# Substitutions in a minibinder against 2-iminobutanoate/2-iminopropanoate deaminase

Target deaminase sequence: MSSIIRKVISTTKAPAAIGPYSQAVQVDRTIYISGQVGLDPSSGQLVPGGVVEEAKQALKNLGEILKAAGCDFNNVVKTTVLLADMNDFGTVNEIYKTYFQGSLPARAAYQVAALPRGSRVEIEAIAVQGPFIKA

Starting 75-residue minibinder: GFFELFREVYRLLDSPENRRLLFEYAELLGKFDPSMREAEMENLKQQVEQAEDEEAKRAVLRQMKNAVEAYLRSQ

Predicted structure:
């Protein structure tokens, strides 16, 4: 019986966590990544350009956290896509698919009453450090 | 408490610039209620402990200061 390794993952290349949470927490090989919105990591401000630019920035932020955890988008096994308006799903999906091209993660996507900072999209992910063996 | 966490972070910083950034950050946190400001100082401590050198600590301090400033402007 061995102890479970728990590690906080952080990087200055993704938005700082403001509040009682971490950018990501790793438990053994599994990385639980906080929902990412379209904030510029250096300014902390929401990027202009609406849902398109916010989705790109959110996925860029997610990518930086994955990199800090020794991972990339191929390590993501689950995403949750939160939308301010379900009518944006098609647009967000077109951007999302440019990042998740190989092994596709399981996904939930749904509309919420509000997102932080008036964001149009938030993307939460769970990743697992490889390597993977195909079953 | 907050002041003990502040002193702990101060001891982890070697450069005058980083210590100045810490004072500026703590001043911004004065606009938060006590439990939130303590949580933010704990967040800073955790990241400073993980930073490799004074340059990395400075990047953390600058980013967190910018993030709190942006948060406060959005209120």
């Amino acid at each position: 019986m061995s102890s479970i390794i728990r590690k906080v993952i952080s990087t200055t290349k993704a938005p700082a966590a403001i509040g009682p949470y971490s950018q990501a927490v790793q438990v053994d090989r599994t990385i639980y990544i906080s929902g990412q919105v379209g904030l510029d990591p250096s300014s902390g401000q929401l990027v202009p350009g609406g849902v398109v630019e916010e989705a790109k920035q959110a996925l860029k932020n997610l990518g930086e956290i994955l990199k800090a955890a020794g991972c990339d988008f191929n390590n993501v096994v689950k995403t949750t896509v939160l939308l301010a308006d379900m009518n944006d799903f098609g647009t967000v999906n077109e951007i999302y698919k440019t990042y998740f091209q190989g092994s596709l993660p399981a996904r939930a996507a749904y509309q919420v009453a509000a997102l932080p900072r008036g964001s149009r999209v938030e993307i939460e992910a769970i990743a697992v450090q490889g390597p993977f063996i195909k079953a | 408490g907050f002041f003990e966490l502040f002193r702990e972070v101060y001891r982890l910083l070697d450069s005058p610039e980083n210590r100045r950034l810490l004072f500026e950050y703590a001043e911004l946190l004065g606009k938060f209620d006590p439990s939130m400001r303590e949580a933010e100082m704990e967040n800073l401590k955790q990241q400073v402990e993980q930073a490799e050198d004074e340059e990395a600590k400075r990047a953390v301090l600058r980013q967190m200061k910018n993030a709190v400033e942006a948060y406060l402007r959005s209120q």

The site lay mostly on target loops, one spanning S10 to Y21 and another around P41 to G44. It offered exposed backbone for hydrogen bonding and a hydrophobic side chain, target I18. The binder faced it with helices 3 and 4.

All structures and binding changes described here were computed, and none was measured experimentally. Each variant was made from the best design so far, called the parent sequence, and its substitutions were carried forward only where stated.

## V60Q/Y71R

On binder helix 4, V60 grazed target T12, and Y71 rested against target I18. The variant was predicted to bind worse. It could not be placed reliably on the target, leaving its contacts unknown. Putting a charge beside a hydrophobic residue may have hurt, but either substitution could be responsible.

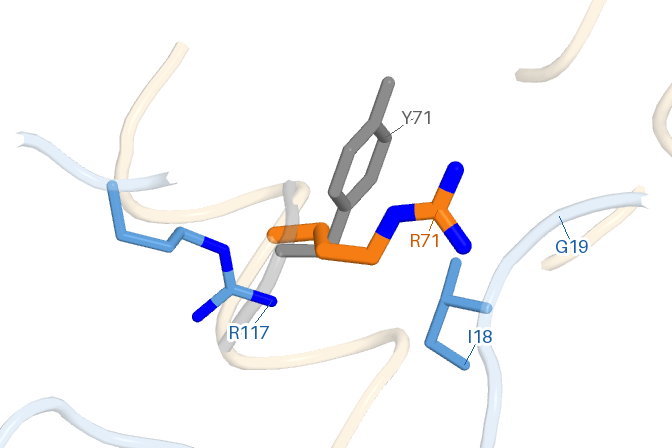
Y71R overlaid on the parent's pose near target I18, G19 and R117, with the old side chain gray, the new one orange and target residues blue. Only one of the repeated predictions is pictured each time, with dashes for its possible hydrogen bonds; a bond that most other predictions lack is treated as absent in the text.

## M36F/Q46L/A67V

On binder helix 3, M36 brushed target I18 and G19, and Q46 brushed target V8 and S22. On helix 4, A67 sat against target I18. Computed binding went down. No trustworthy pose emerged, so contacts could not explain why these hydrophobic replacements fared poorly.

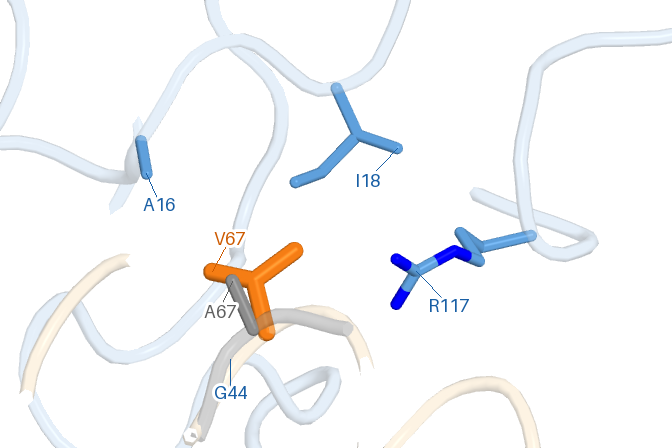
A67V overlaid on the parent's pose, with target A16, I18, G44 and R117.

## Q46E/A59G/V60A

Binder Q46 lightly touched target V8 and S22, while helix 4's A59 and V60 just reached target T12. Predicted binding was essentially unchanged. E46 and A60 kept marginal contacts, and G59 had no lasting one. New hydrogen bonds, from binder N43 to target A17's backbone and binder Q47 to target S10, brought no net benefit.

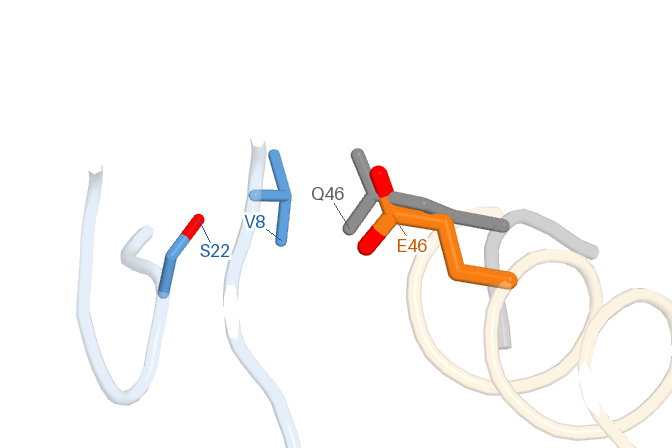
Q46E beside target V8 and S22.

## V68H

Binder V68, on helix 4, made glancing contact with target I18. With histidine there, the design performed about the same in silico. The ring packed against that isoleucine more fully, but the cost of shielding a polar group from water may have offset the gain.

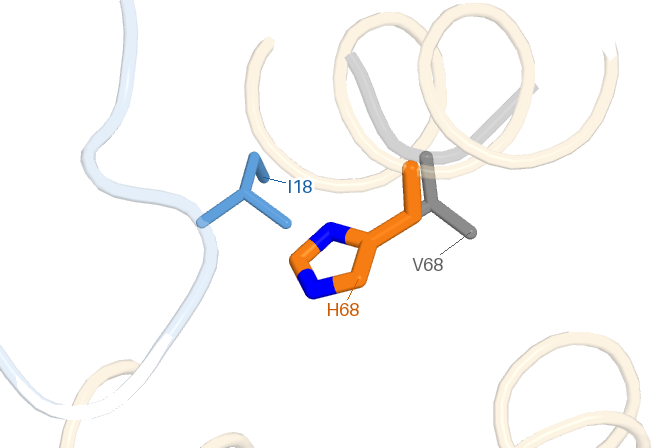
V68H beside target I18.

## E40D/M64Y

Binder E40, on helix 3, lay against target I18 and hydrogen-bonded to target G19's backbone. M64, on helix 4, skimmed target A16. This pair was predicted to bind far better, and the variant became the parent sequence.

The shorter D40 kept both interactions, and the Y64 ring settled onto target A16. Elsewhere, binder F32 met target I18, and binder N43 added hydrogen bonds to the backbone of target A17 and Y21. The target loop may have seated more snugly, although neither substitution was tested alone.

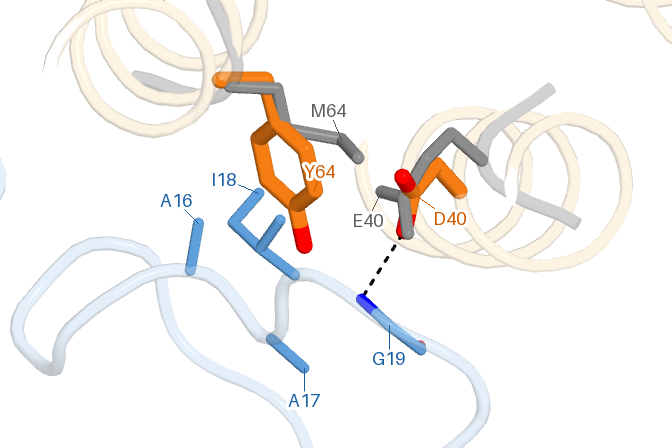
E40D/M64Y with target A16, A17, I18 and G19.

## D40S

Binder D40 contacted target I18 and bonded to target G19's backbone. Serine was expected to enhance affinity and was carried forward.

S40 kept the hydrogen bond but no longer packed against target I18, which binder Y64 now reached. Binder V60 eased away from target T12. A small, neutral hydroxyl probably supplied the bond without holding a charge beside a hydrophobic side chain.

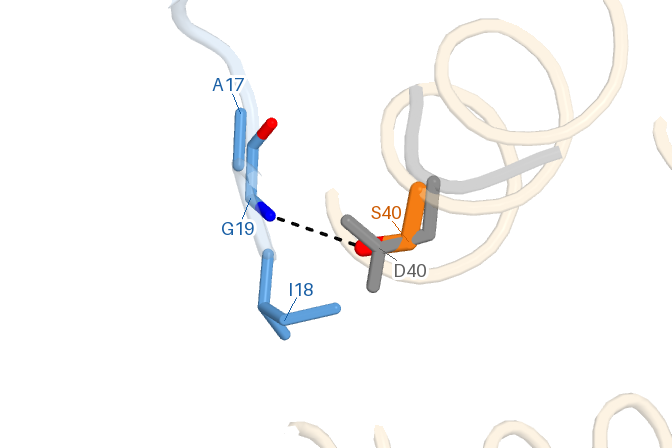
D40S with target A17, I18 and G19.

## A39I/S40T/A67I

Binder A39, on helix 3, rested on target P20, S40 bonded to target G19, and A67 met target I18. Predicted binding was much weaker with all three enlarged.

I39 covered target G19 and P20, and I67 touched target P15, A16, I18 and G44. However, T40 traded its hydrogen bond for contact with target I18, binder N43 lost its bond to target Y21, and binder F32 and Y64 left target I18. The branched side chains may have wedged the surfaces apart.

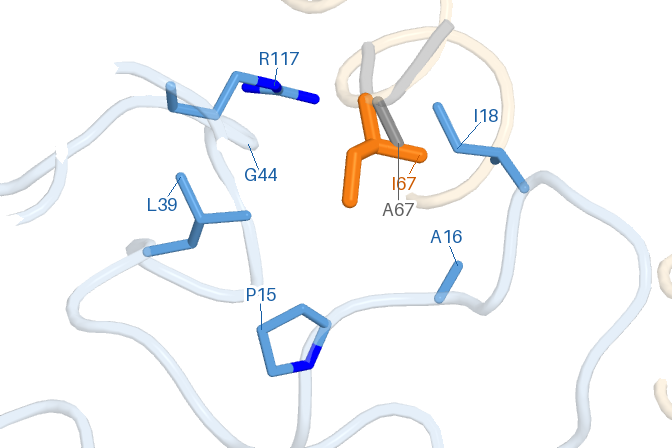
A67I among target P15, A16, I18, L39, G44 and R117.

## A39L/Q50N

Along binder helix 3, A39 lay on target P20 and Q50 grazed target S10. The variant underperformed badly in silico.

L39 still met the proline, whereas N50 had no steady partner. Backbone hydrogen bonds vanished between binder S40 and target G19, and between binder N43 and target G19 and Y21. As with isoleucine, bulk at position 39 plausibly displaced the loop.

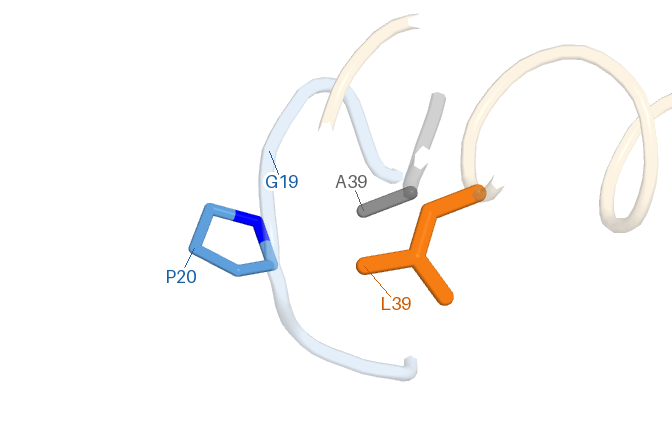
A39L beside target G19 and P20.

## N43I

From binder helix 3, N43 hydrogen-bonded to the backbone of target A17, G19 and Y21. Computed binding fell sharply with this single substitution.

I43 only brushed target A17 and Y21, and binder Y64 lost its packing against target I18. An asparagine side chain can both donate and accept hydrogen bonds, while isoleucine's does neither, which likely explains the loss.

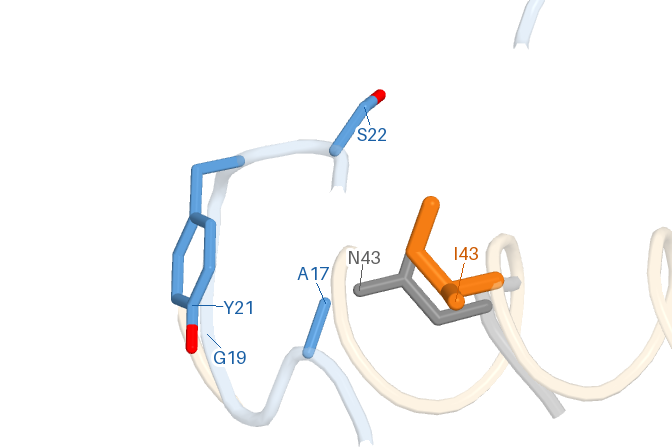
N43I with target A17, G19, Y21 and S22.

## Q63E/Y71F

Binder Q63, on helix 4, bonded to the backbone of target T12, A14 and P41 and nestled against target T12 and A16. Y71 by now just reached target R117. The variant was predicted to bind far worse.

E63 kept the packing but exchanged those bonds for one to target A16's backbone. F71 remained peripheral, and binder N66 stopped packing against target S43. Glutamate seems the likelier cause, since a carboxylate cannot donate hydrogen bonds to backbone carbonyls, but it was not tested separately.

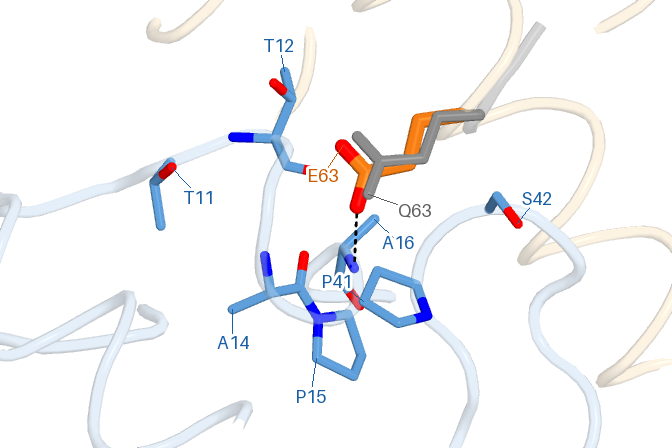
Q63E among target T11, T12, A14, P15, A16, P41 and S42.

## Y71W

Binder Y71 had only a faint contact with target R117. Tryptophan left computed binding about level. The larger ring touched the arginine just as lightly, suggesting that this edge position had room to spare.

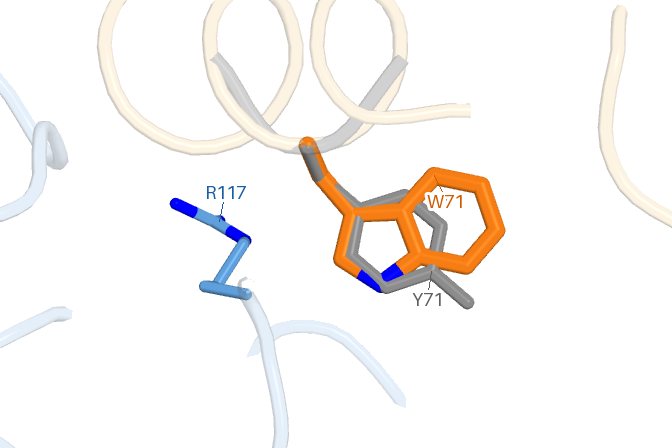
Y71W beside target R117.

## Q47L/A67I/S74T

Binder Q47, on helix 3, skimmed target S10, T11 and T12. On helix 4, A67 met target I18 and S74 met target R117. Together, the substitutions were expected to reduce affinity greatly.

L47 leaned on target S10, T74 hydrogen-bonded to target R117, and I67 again spread across target P15, A16, I18 and G44. Binder Q63 lost its packing against target A16. Every variant enlarging A67 had fared poorly, hinting at crowding, though each carried other substitutions.

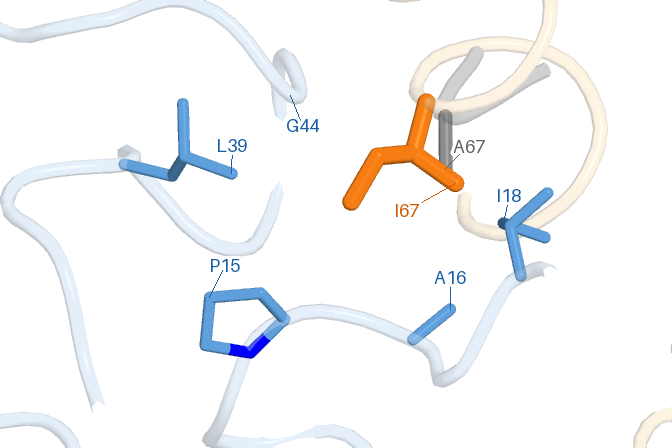
A67I among target P15, A16, I18, L39 and G44.

## M36D

In this parent sequence, binder M36 lay against target G19. Predicted binding hardly moved with aspartate. D36 shifted to target P20, and binder Y25, on helix 2, gained contact with target I18. Position 36 apparently tolerated quite different chemistry.

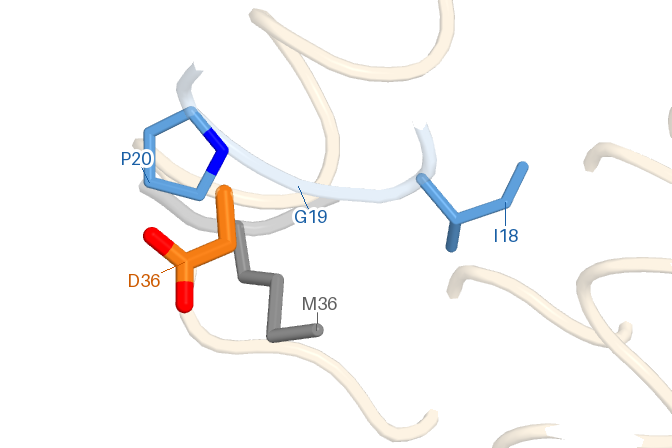
M36D with target I18, G19 and P20.

## S15T/Q47M/V68A

S15, in a binder loop, had no stable target contact. Binder Q47 brushed target S10 through T12, and V68 now rested on target I18. The variant outperformed the parent sequence in silico and replaced it.

M47 packed against target T11 and T12, while binder T15 stayed uninvolved. Around target I18, binder A68 and Y64 receded and Y25 made contact. Flexible methionine may suit the threonines' methyl groups, but its contribution could not be separated from the others.

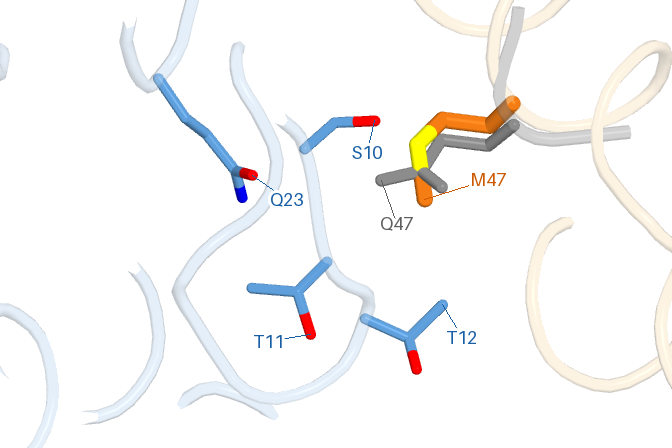
Q47M with target S10, T11, T12 and Q23.

## N43W/N66T

Binder N43 bonded to the backbone of target A17, G19 and Y21. N66, on helix 4, bonded to target S42's backbone and touched target S43. Computed binding dropped steeply.

W43 covered target V8, A17, Y21 and S22 but retained only the bond to Y21. T66 kept its packing without the hydrogen bond, and binder Y25 left target I18. Broader contact apparently could not replace well-placed amides.

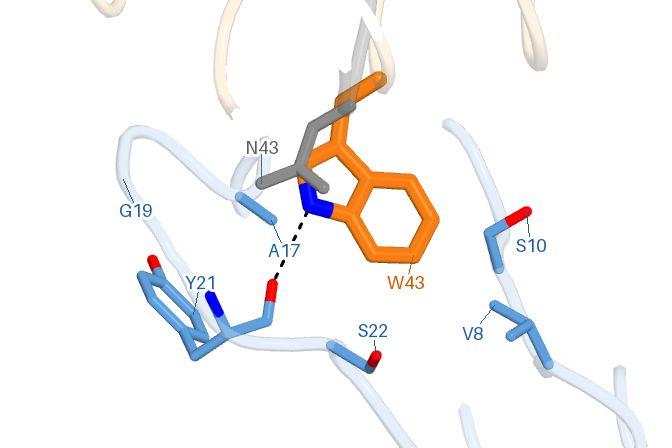
N43W among target V8, S10, A17, G19, Y21 and S22.

## Q63H/Y64W

Binder Q63 bridged the backbone of target T12, A14 and P41, and Y64 lay on target A16. Predicted binding was weaker for this pair.

H63 preserved those bonds and added one to target A16, while W64 spanned target A16 through I18. However, binder Q50 lost a hydrogen bond to target S10, and binder Y25 and N66 lost packing against target I18 and S43, respectively. Accommodating the larger side chains may have disturbed the surrounding fit.

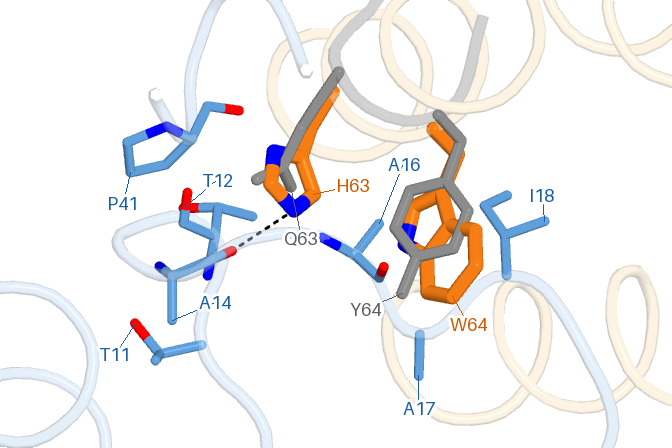
Q63H/Y64W with target T11, T12, A14, A16, A17, I18 and P41.

## Y25I/V60H

Binder Y25 rested against target I18, and V60 grazed target T12. The variant underperformed in silico.

I25 had no steady target contact. H60 packed against target T12, while binder M47 lost its hold on target T11 and T12. Those losses seemingly outweighed new contact between binder A39 and target G19, and new bonds from binder Q50 and Y64 to the backbone of target V8 and A17, respectively.

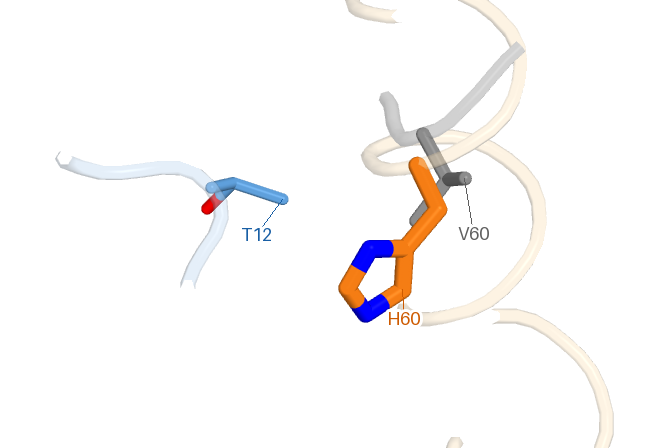
V60H beside target T12.

## What this target wants from a binder

The best design carried S15T/E40S/Q47M/M64Y/V68A. It had a confidently modelled interface and was predicted to bind far better than the starting design.

Final sequence: GFFELFREVYRLLDTPENRRLLFEYAELLGKFDPSMREASMENLKQMVEQAEDEEAKRAVLRQYKNAAEAYLRSQ

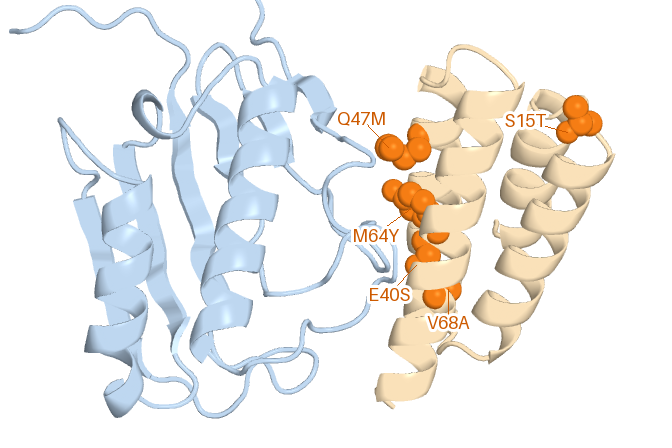
The final complex, with the target pale blue, the binder pale orange and side chains that differ from the start as orange spheres.

The predictions favored neutral polar side chains that hydrogen-bonded to the target's loop backbone. The evidence was clearest for binder S40 and N43, while support for Q63 and N66 came from combined substitutions. Around these, the best design placed M47 on target T11 and T12, Y64 on target A16, and Y25, F32, M36, A67 and Y71 around target I18.

The predictions argued against hydrophobic replacement of binder N43 and, less directly, against an acid at position 63 or enlarging the alanines at 39 and 67. Positions 36 and 68 were more forgiving, and 71 accepted tryptophan. Extra contact tended not to improve computed binding when it came at the expense of backbone hydrogen bonds.